# An antibody Fv against a MarR family regulator

The starting design was an antibody Fv whose loops sat against a largely helical patch of its target, a MarR family transcriptional regulator from Pseudomonadota.

Target: MSTGFYKTMPEVDGRKRCVVGIRGQTEDPAYPVDIWFDSLKSVANVLSIENQQLLKIIAEYEPKTITELAALTGRAVSNVSRTLKTLKKYDLVTLIRSKNTLSARINHQEFVVVINNEK

Starting design: VH: EVQLVQSGAEVKKPGESLKISCKGSGYSFTFLIGGWVRQMPGKGLEWMGDILPKVGGTTYSEKFKVQVTISADKSISTAYLQWSSLKASDTAMYYCARKQPILDDNDTRKAEYWGQGTLVTVSS VL: DIVMTQTPLSLSVTPGQPASISCRSSQSLLRGYGNTYLHWYLQKPGQSPQLLIYKVSNRESGVPDRFSGSGSGTDFTLKISRVEAEDVGVYYCSQRRGRIITFGQGTKVEIK

Folding the sequences together gives this model.
Amino acid sequence: MSTGFYKTMPEVDGRKRCVVGIRGQTEDPAYPVDIWFDSLKSVANVLSIENQQLLKIIAEYEPKTITELAALTGRAVSNVSRTLKTLKKYDLVTLIRSKNTLSARINHQEFVVVINNEK
Amino acid sequence: EVQLVQSGAEVKKPGESLKISCKGSGYSFTFLIGGWVRQMPGKGLEWMGDILPKVGGTTYSEKFKVQVTISADKSISTAYLQWSSLKASDTAMYYCARKQPILDDNDTRKAEYWGQGTLVTVSS
Amino acid sequence: DIVMTQTPLSLSVTPGQPASISCRSSQSLLRGYGNTYLHWYLQKPGQSPQLLIYKVSNRESGVPDRFSGSGSGTDFTLKISRVEAEDVGVYYCSQRRGRIITFGQGTKVEIK
Repeated sequence: MSTGFYKTMPEVDGRKRCVVGIRGQTEDPAYPVDIWFDSLKSVANVLSIENQQLLKIIAEYEPKTITELAALTGRAVSNVSRTLKTLKKYDLVTLIRSKNTLSARINHQEFVVVINNEK
Repeated sequence: EVQLVQSGAEVKKPGESLKISCKGSGYSFTFLIGGWVRQMPGKGLEWMGDILPKVGGTTYSEKFKVQVTISADKSISTAYLQWSSLKASDTAMYYCARKQPILDDNDTRKAEYWGQGTLVTVSS
Repeated sequence: DIVMTQTPLSLSVTPGQPASISCRSSQSLLRGYGNTYLHWYLQKPGQSPQLLIYKVSNRESGVPDRFSGSGSGTDFTLKISRVEAEDVGVYYCSQRRGRIITFGQGTKVEIK
């Protein structure tokens, strides 16, 4: 199928931006949406302060295991594991398996949320 | 308030073992990185390594990896630095430092706390 | 490991005059979210090191505004606009990548 979605959003200051769309509020975007959410509330929940701090720790400390990541955040391992599943669902992290351990990498550094409130 | 208190000065002979401590207090200190820094007489600061007290995971500077052991007892909020066999070249001031891994953008608390130092003298 | 090189190693300053200390890293310190974990410490005589500037240019609480940090990539500078007697000591830059920290050699600042 031929589409107009082969182009990506232009970089700003050399940084790629993740385009976030909201179902029912993002119509005919100028660039392909990278991640769809059902609502602005779900964006706020998934990209909460706590989850952004987790993403920062992953990027900056490069923990070798989920156990180390949990220790760095002061959160329980089970809590971090649940959060990582959610972040993976939204393509915000990639989980990497190595023998008996998991680690995480972040997929995106900067976000643009598209809302067409003026219709 | 948050404080780091290190064990007292030590005078030792070459070949002896030693374990020095750094005890932290304060509500917000439970999950910090506990690091150790050496300063030889008249010299600069050298990061030796750190520990994640909750899980015991250590990271060492390449220089110090086989020379010292870093450990912790999370039940009493204490980190340790130890030698199995001291050398005269281990004569130095040793500082512990603890850090929060992430600063909240709105958090005005200090991100980093240092102990008072432990002077270790190793001589015949 | 990333090597941090400070210049000068010693600096003798007339009170009220400016001072400038350079710190150079062996590799770029720019990381994921654009943060650069380049810090400056002051160790006054007989004291533990104290954080002065964090993340290149941010003053720690209680640090006078005569202290400023700047730079990017591999080249960083600490400036003191008017040196006072209480500023005497050894200044260190440091960097962090992952959990590995390295310090510069230190710059001793004295009053003439």

We will mark the binder's heavy and light chain residues H: and L:, and leave target residues unprefixed. Numbering runs sequentially along each chain and follows no antibody scheme.

On the heavy side, H:Ile33 lay against Tyr61 and Leu72, while H:Leu52 and H:Val55 together covered Thr67, Glu68, Ala71 and Leu72. On the light side, L:Arg31 formed a salt bridge with Glu62, L:Tyr37 rested on Glu60, and L:Arg96 leaned on Tyr61. Every structure here came from a model, and every effect on binding was predicted, not measured.

## Around Glu68, Tyr61 and Leu72

The first design put serine in place of H:Gly57, a CDR-H2 residue with no consistent hold on the target. It ranked higher than the start and became the running best. The serine lay against Glu68 and hydrogen-bonded to it. A small hydroxyl group suits a carboxylate, and that new bond probably accounted for the gain.

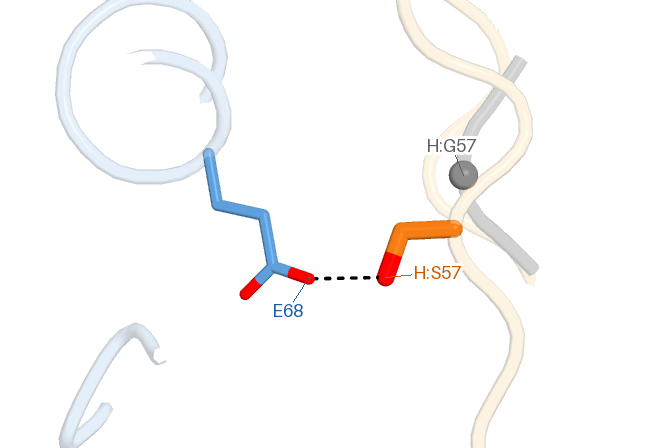
Serine (orange) in place of H:Gly57 (gray), with the target's Glu68 (blue). The close-ups each come from a single predicted structure, whose polar contacts are dashed; the text goes by what most predictions agree on, which may be fewer bonds.

Next came tyrosine in place of L:Arg96, which reached from CDR-L3 to touch Tyr61 and hydrogen-bond to the backbone of Glu60. This design ranked far lower than the running best. It gave no reliable pose, so we can only suspect that a rigid, neutral ring could not reproduce arginine's polar contacts.

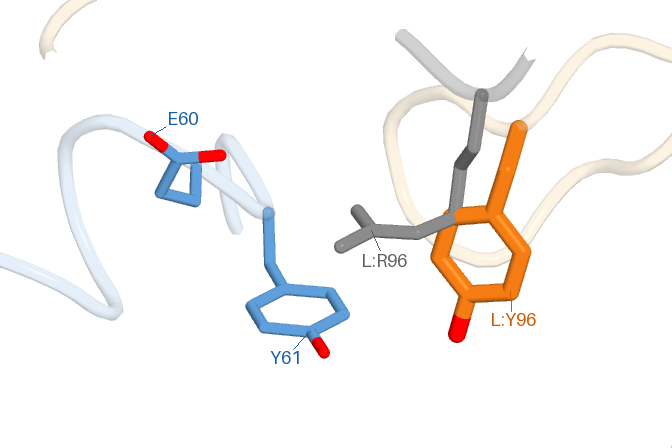
Tyrosine in place of L:Arg96, with the target's Glu60 and Tyr61.

In CDR-H1, proline went in place of H:Leu32, which had made no lasting target contact. The edit was expected to enhance affinity, and it joined H:Ser57 in the running best. Proline rested on Leu72, H:Leu103 met Gln53 and Ile57, and L:Arg96 gained a hydrogen bond to Tyr61, although some other heavy chain packing disappeared. Proline's constrained backbone may have favored a better-fitting loop shape.

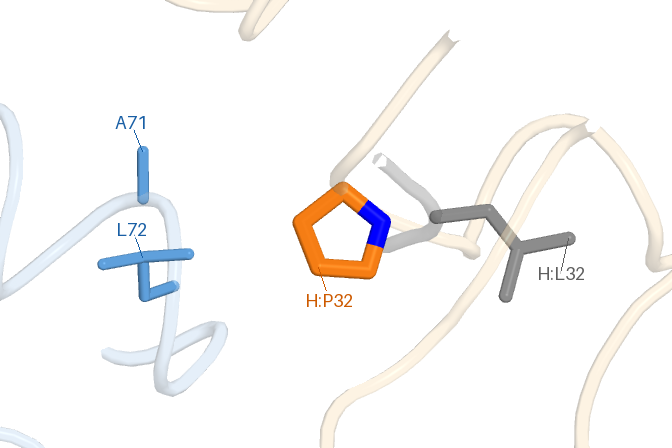
Proline in place of H:Leu32, with the target's Ala71 and Leu72.

L:Arg99, in CDR-L3, formed a salt bridge with Glu68. With valine in its place, the design ranked far lower. The complex could not be modelled with confidence, but a short, nonpolar side chain cannot pair with a carboxylate, making the missing bridge a likely cause.

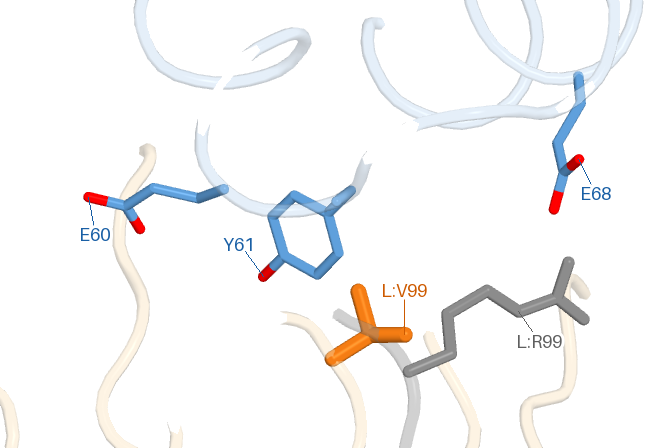
Valine in place of L:Arg99, with the target's Glu60, Tyr61 and Glu68.

## Along the helices and their neighboring loops

Alanine in place of L:Tyr33 trimmed a CDR-L1 residue that touched Leu55, Lys56, Ala59, Ile106 and Gln109, and whose backbone hydrogen-bonded to Glu60. The ranking hardly moved, and tyrosine stayed. Alanine's backbone bonded to Gln109, and H:Pro101 picked up Ile57. Either these contacts compensated, or the ring contributed less than its broad footprint suggested.

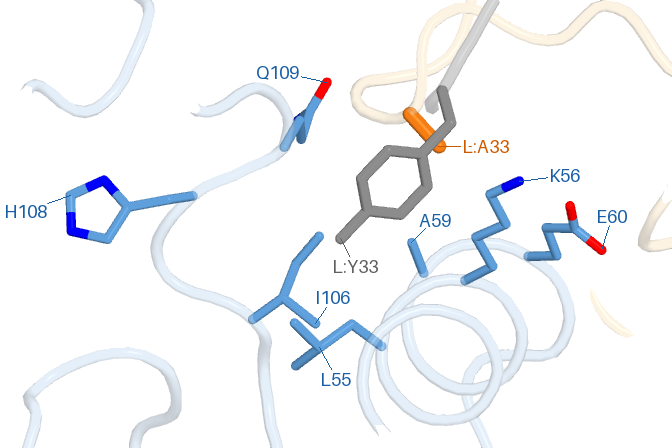
Alanine in place of L:Tyr33, with target residues including Lys56, Glu60, Ile106 and Gln109.

Another design carried phenylalanine in place of L:Arg96, which by now hydrogen-bonded to both Tyr61 and the Glu60 backbone while lying against Tyr61. This was expected to reduce affinity sharply. Phenylalanine still touched Tyr61 but made neither bond, and H:Ser57 lost Glu68. Taken with the tyrosine variant, this suggested that the site needed arginine's charge or hydrogen bonding as well as its bulk.

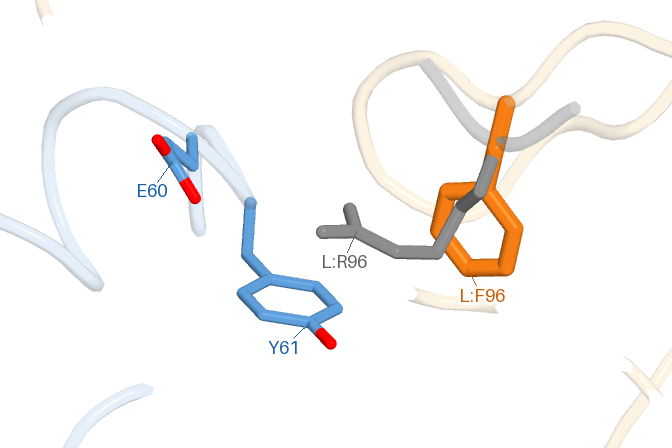
Phenylalanine in place of L:Arg96, with the target's Glu60 and Tyr61.

In CDR-H2, H:Val55 sat against Thr67 and Ala71. Asparagine in its place ranked lower. The new side chain only grazed those residues, the binder shifted, and H:Ser57 let go of Glu68. A polar amide was probably a poorer match than valine for the target's methyl groups there.

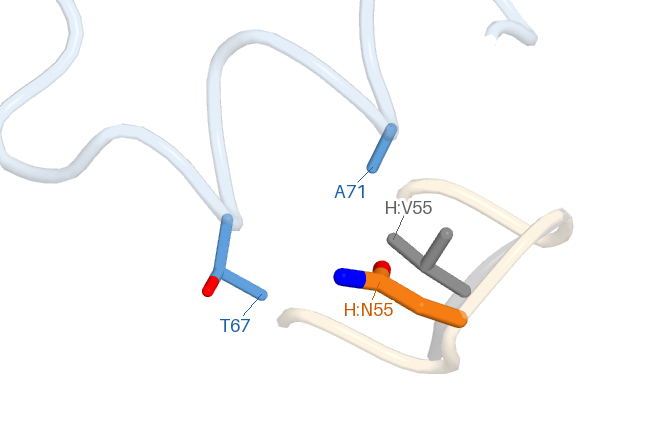
Asparagine in place of H:Val55, with the target's Thr67 and Ala71 and the old binder laid onto the new pose.

Serine was then tried in place of L:Asn35, a CDR-L1 residue that touched Glu60 and hydrogen-bonded to it. Predicted affinity was essentially unchanged, and the edit was not kept. Serine bonded to Glu60 through both backbone and side chain, so either small polar residue seemed able to serve.

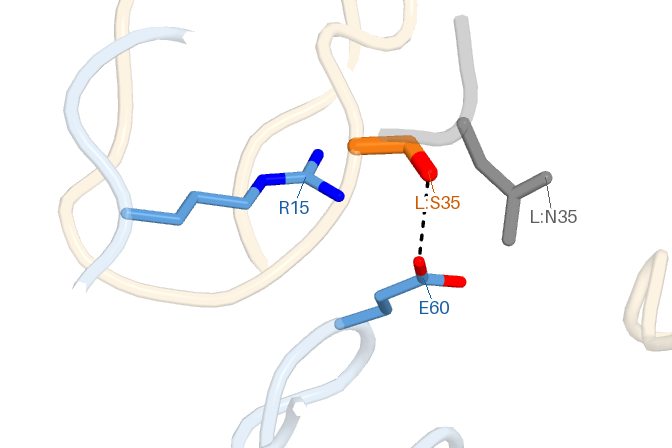
Serine in place of L:Asn35, with the target's Arg15 and Glu60.

Alanine in place of H:Pro101 altered a CDR-H3 residue resting on Tyr61. The design ranked about level with the running best, which retained proline. Alanine had no regular target contact, but the pose moved and H:Ile102 settled against Ile57 and Tyr61, perhaps making up the difference.

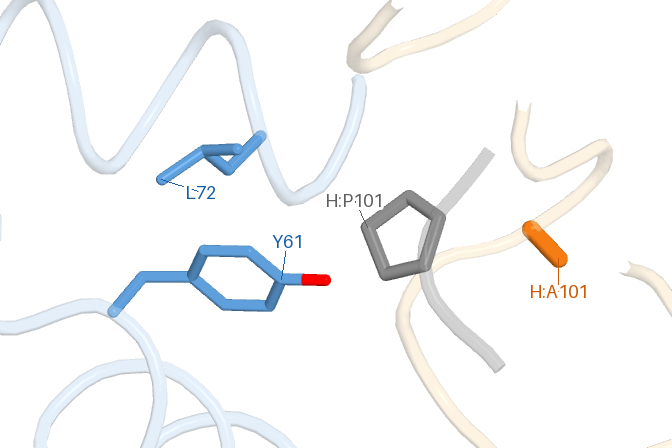
Alanine in place of H:Pro101, with the target's Tyr61 and Leu72.

## CDR-L3 and CDR-H2

The next edit placed histidine where L:Arg99 had been pairing with Glu68. A large reduction in affinity was predicted. Histidine hydrogen-bonded to the backbone of Glu62 and touched Lys64, which also gained bonds from H:Thr58 and H:Thr59, but the salt bridge was gone. Histidine is shorter than arginine and mostly neutral, so, as with valine, losing the charge pair was the likely cost.

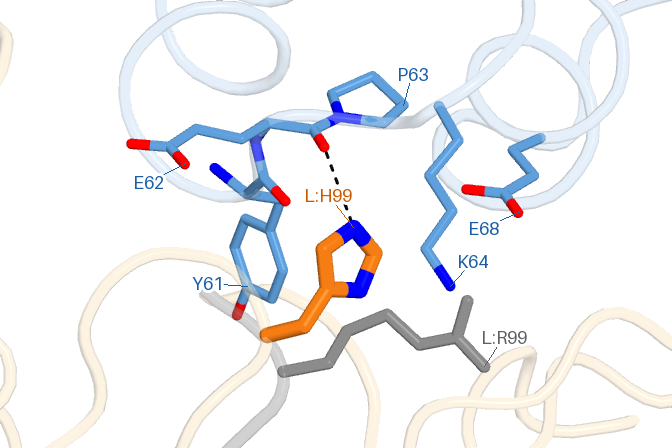
Histidine in place of L:Arg99, with target residues including Glu62, Lys64 and Glu68.

H:Leu52 lay against Glu68 and Leu72, and the following design had lysine in its place. It ranked far lower, and no trustworthy pose emerged. Although Glu68 offered an opposite charge, burying lysine's charged tip near Leu72 may have been too costly.

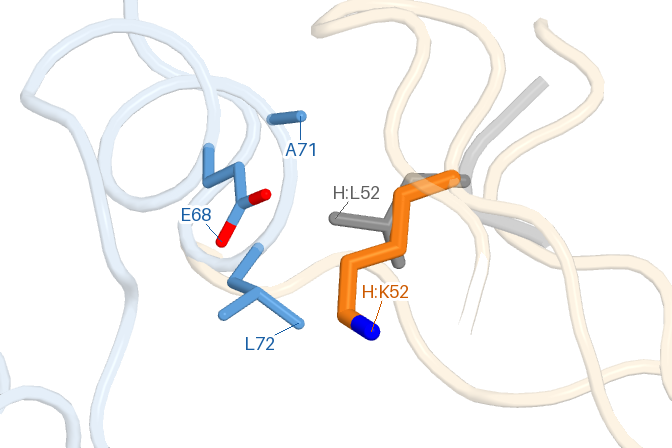
Lysine in place of H:Leu52, laid onto the earlier design's pose, with the target's Glu68, Ala71 and Leu72.

Proline in place of H:Leu52 changed the same contact with Glu68 and Leu72. This design also fell far below the running best. Proline made no stable target contact, and in the shifted pose H:Pro32 lost Leu72, H:Val55 lost Thr67, and H:Ser57 lost its bond to Glu68. Both replacements pointed to a need for leucine's nonpolar shape and reach.

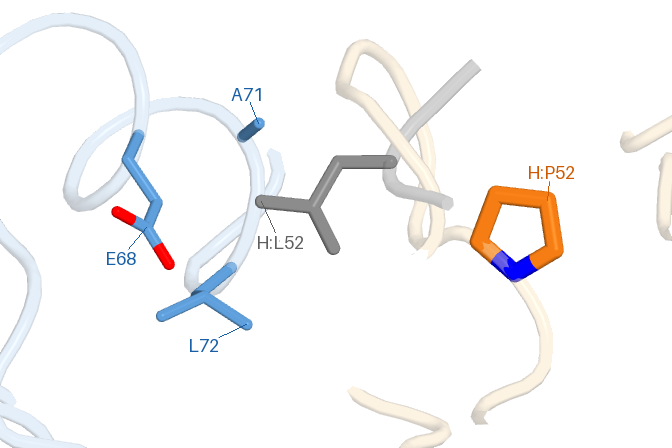
Proline in place of H:Leu52, with the target's Glu68, Ala71 and Leu72.

In CDR-L3, valine went in place of L:Gly98, which only brushed Glu60 and Tyr61. The edit was expected to reduce affinity greatly. Valine made a glancing contact with Glu62, the binder moved, and H:Val55 came away from Thr67 and Ala71. Glycine may have allowed a close approach or a backbone turn that branched valine could not.

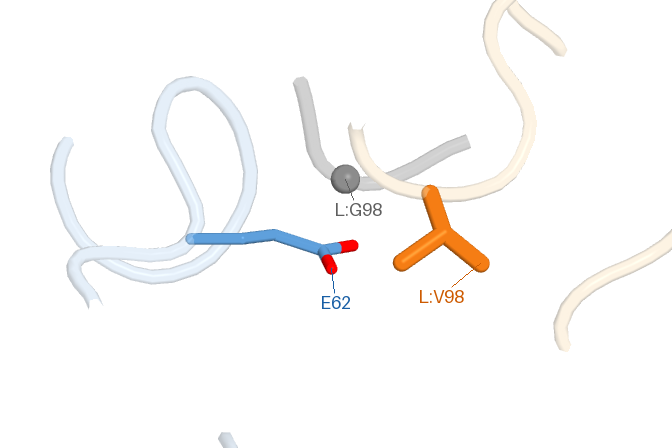
Valine in place of L:Gly98, with the target's Glu62 and the old binder laid onto the new pose.

## CDR-L1 beside Glu60 and Glu62

Asparagine in place of L:Tyr37 replaced a side chain that lay against Glu60 and hydrogen-bonded to it. The design ranked higher, and the edit was carried forward. Asparagine scarcely reached Glu60, while H:Leu52 gained Ala71, H:Pro101 gained Ile57, and L:Tyr33 left Lys56 and Ala59 and bonded to the Asn107 backbone. The local contacts did not explain the gain, though a smaller residue may have let other parts settle.

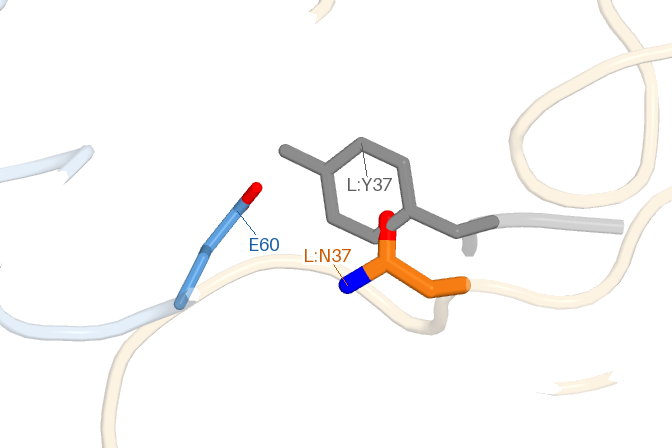
Asparagine in place of L:Tyr37, with the target's Glu60.

In this running best, L:Arg31 formed a salt bridge with Glu62 and a hydrogen bond to the Ala59 backbone. Tyrosine in its place ranked lower. It found no steady partner, and the backbone bonds from L:Gly34 to Gln109 and from L:Asn35 to Glu60 disappeared. The arginine probably helped anchor the loop.

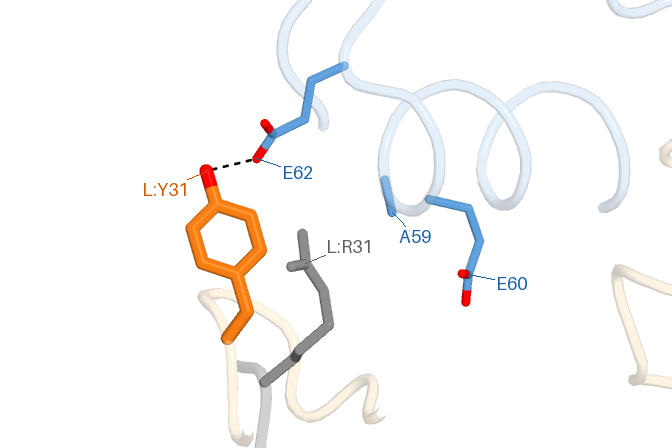
Tyrosine in place of L:Arg31, with the target's Ala59, Glu60 and Glu62.

Next door, lysine went in place of L:Gly32, which lightly touched Arg15. The ranking stayed about the same, and glycine was retained. Lysine likewise only skimmed Arg15, suggesting enough room to keep the two positive charges apart.

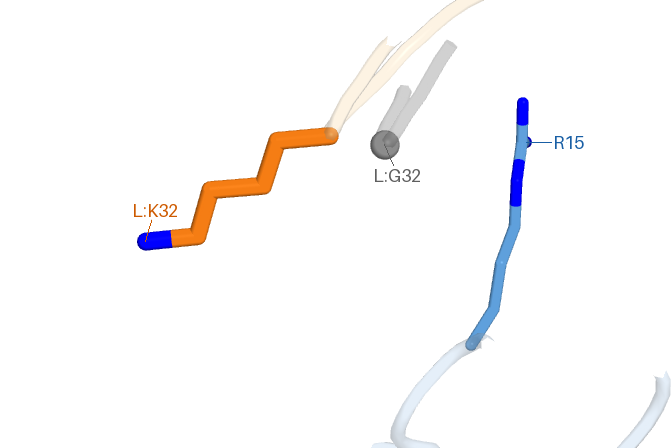
Lysine in place of L:Gly32, with the target's Arg15.

## The interface as a whole

The best design overall combined serine in place of H:Gly57, proline in place of H:Leu32 and asparagine in place of L:Tyr37. It ranked far higher than the start, and its interface was predicted with confidence.

Final design: VH: EVQLVQSGAEVKKPGESLKISCKGSGYSFTFPIGGWVRQMPGKGLEWMGDILPKVGSTTYSEKFKVQVTISADKSISTAYLQWSSLKASDTAMYYCARKQPILDDNDTRKAEYWGQGTLVTVSS VL: DIVMTQTPLSLSVTPGQPASISCRSSQSLLRGYGNTNLHWYLQKPGQSPQLLIYKVSNRESGVPDRFSGSGSGTDFTLKISRVEAEDVGVYYCSQRRGRIITFGQGTKVEIK

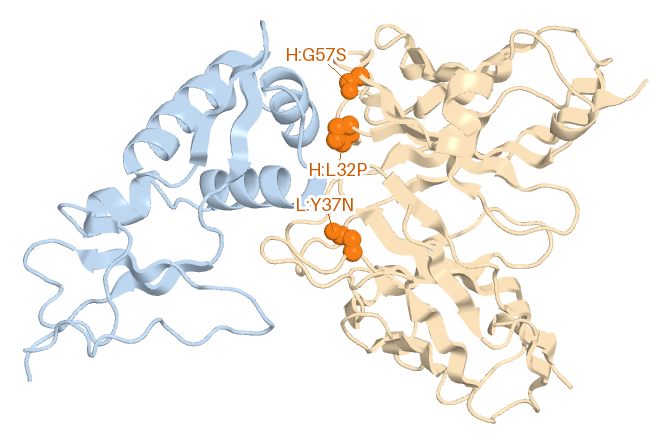
The final complex, with the target pale blue, the binder pale orange and the side chains that differ from the start as orange spheres.

So what did this target want from a binder? The predictions favored arginines facing its glutamates: L:Arg96 at Glu60 and neighboring Tyr61, L:Arg99 at Glu68, and L:Arg31 at Glu62. They also favored nonpolar side chains at H:Leu52 and H:Val55, covering Thr67, Ala71 and Leu72, with H:Pro32 alongside and a small hydrogen bond donor, H:Ser57, at Glu68. The smaller L:Asn37 was preferred to tyrosine, while L:Gly32, L:Tyr33, L:Asn35 and H:Pro101 each tolerated the one replacement tried.

The edits to avoid, by these predictions, were trading those arginines for neutral or aromatic residues, putting charge or proline at H:Leu52, making H:Val55 polar, and adding a branched side chain at L:Gly98, whose backbone hydrogen-bonded to that of Glu60 in the final model.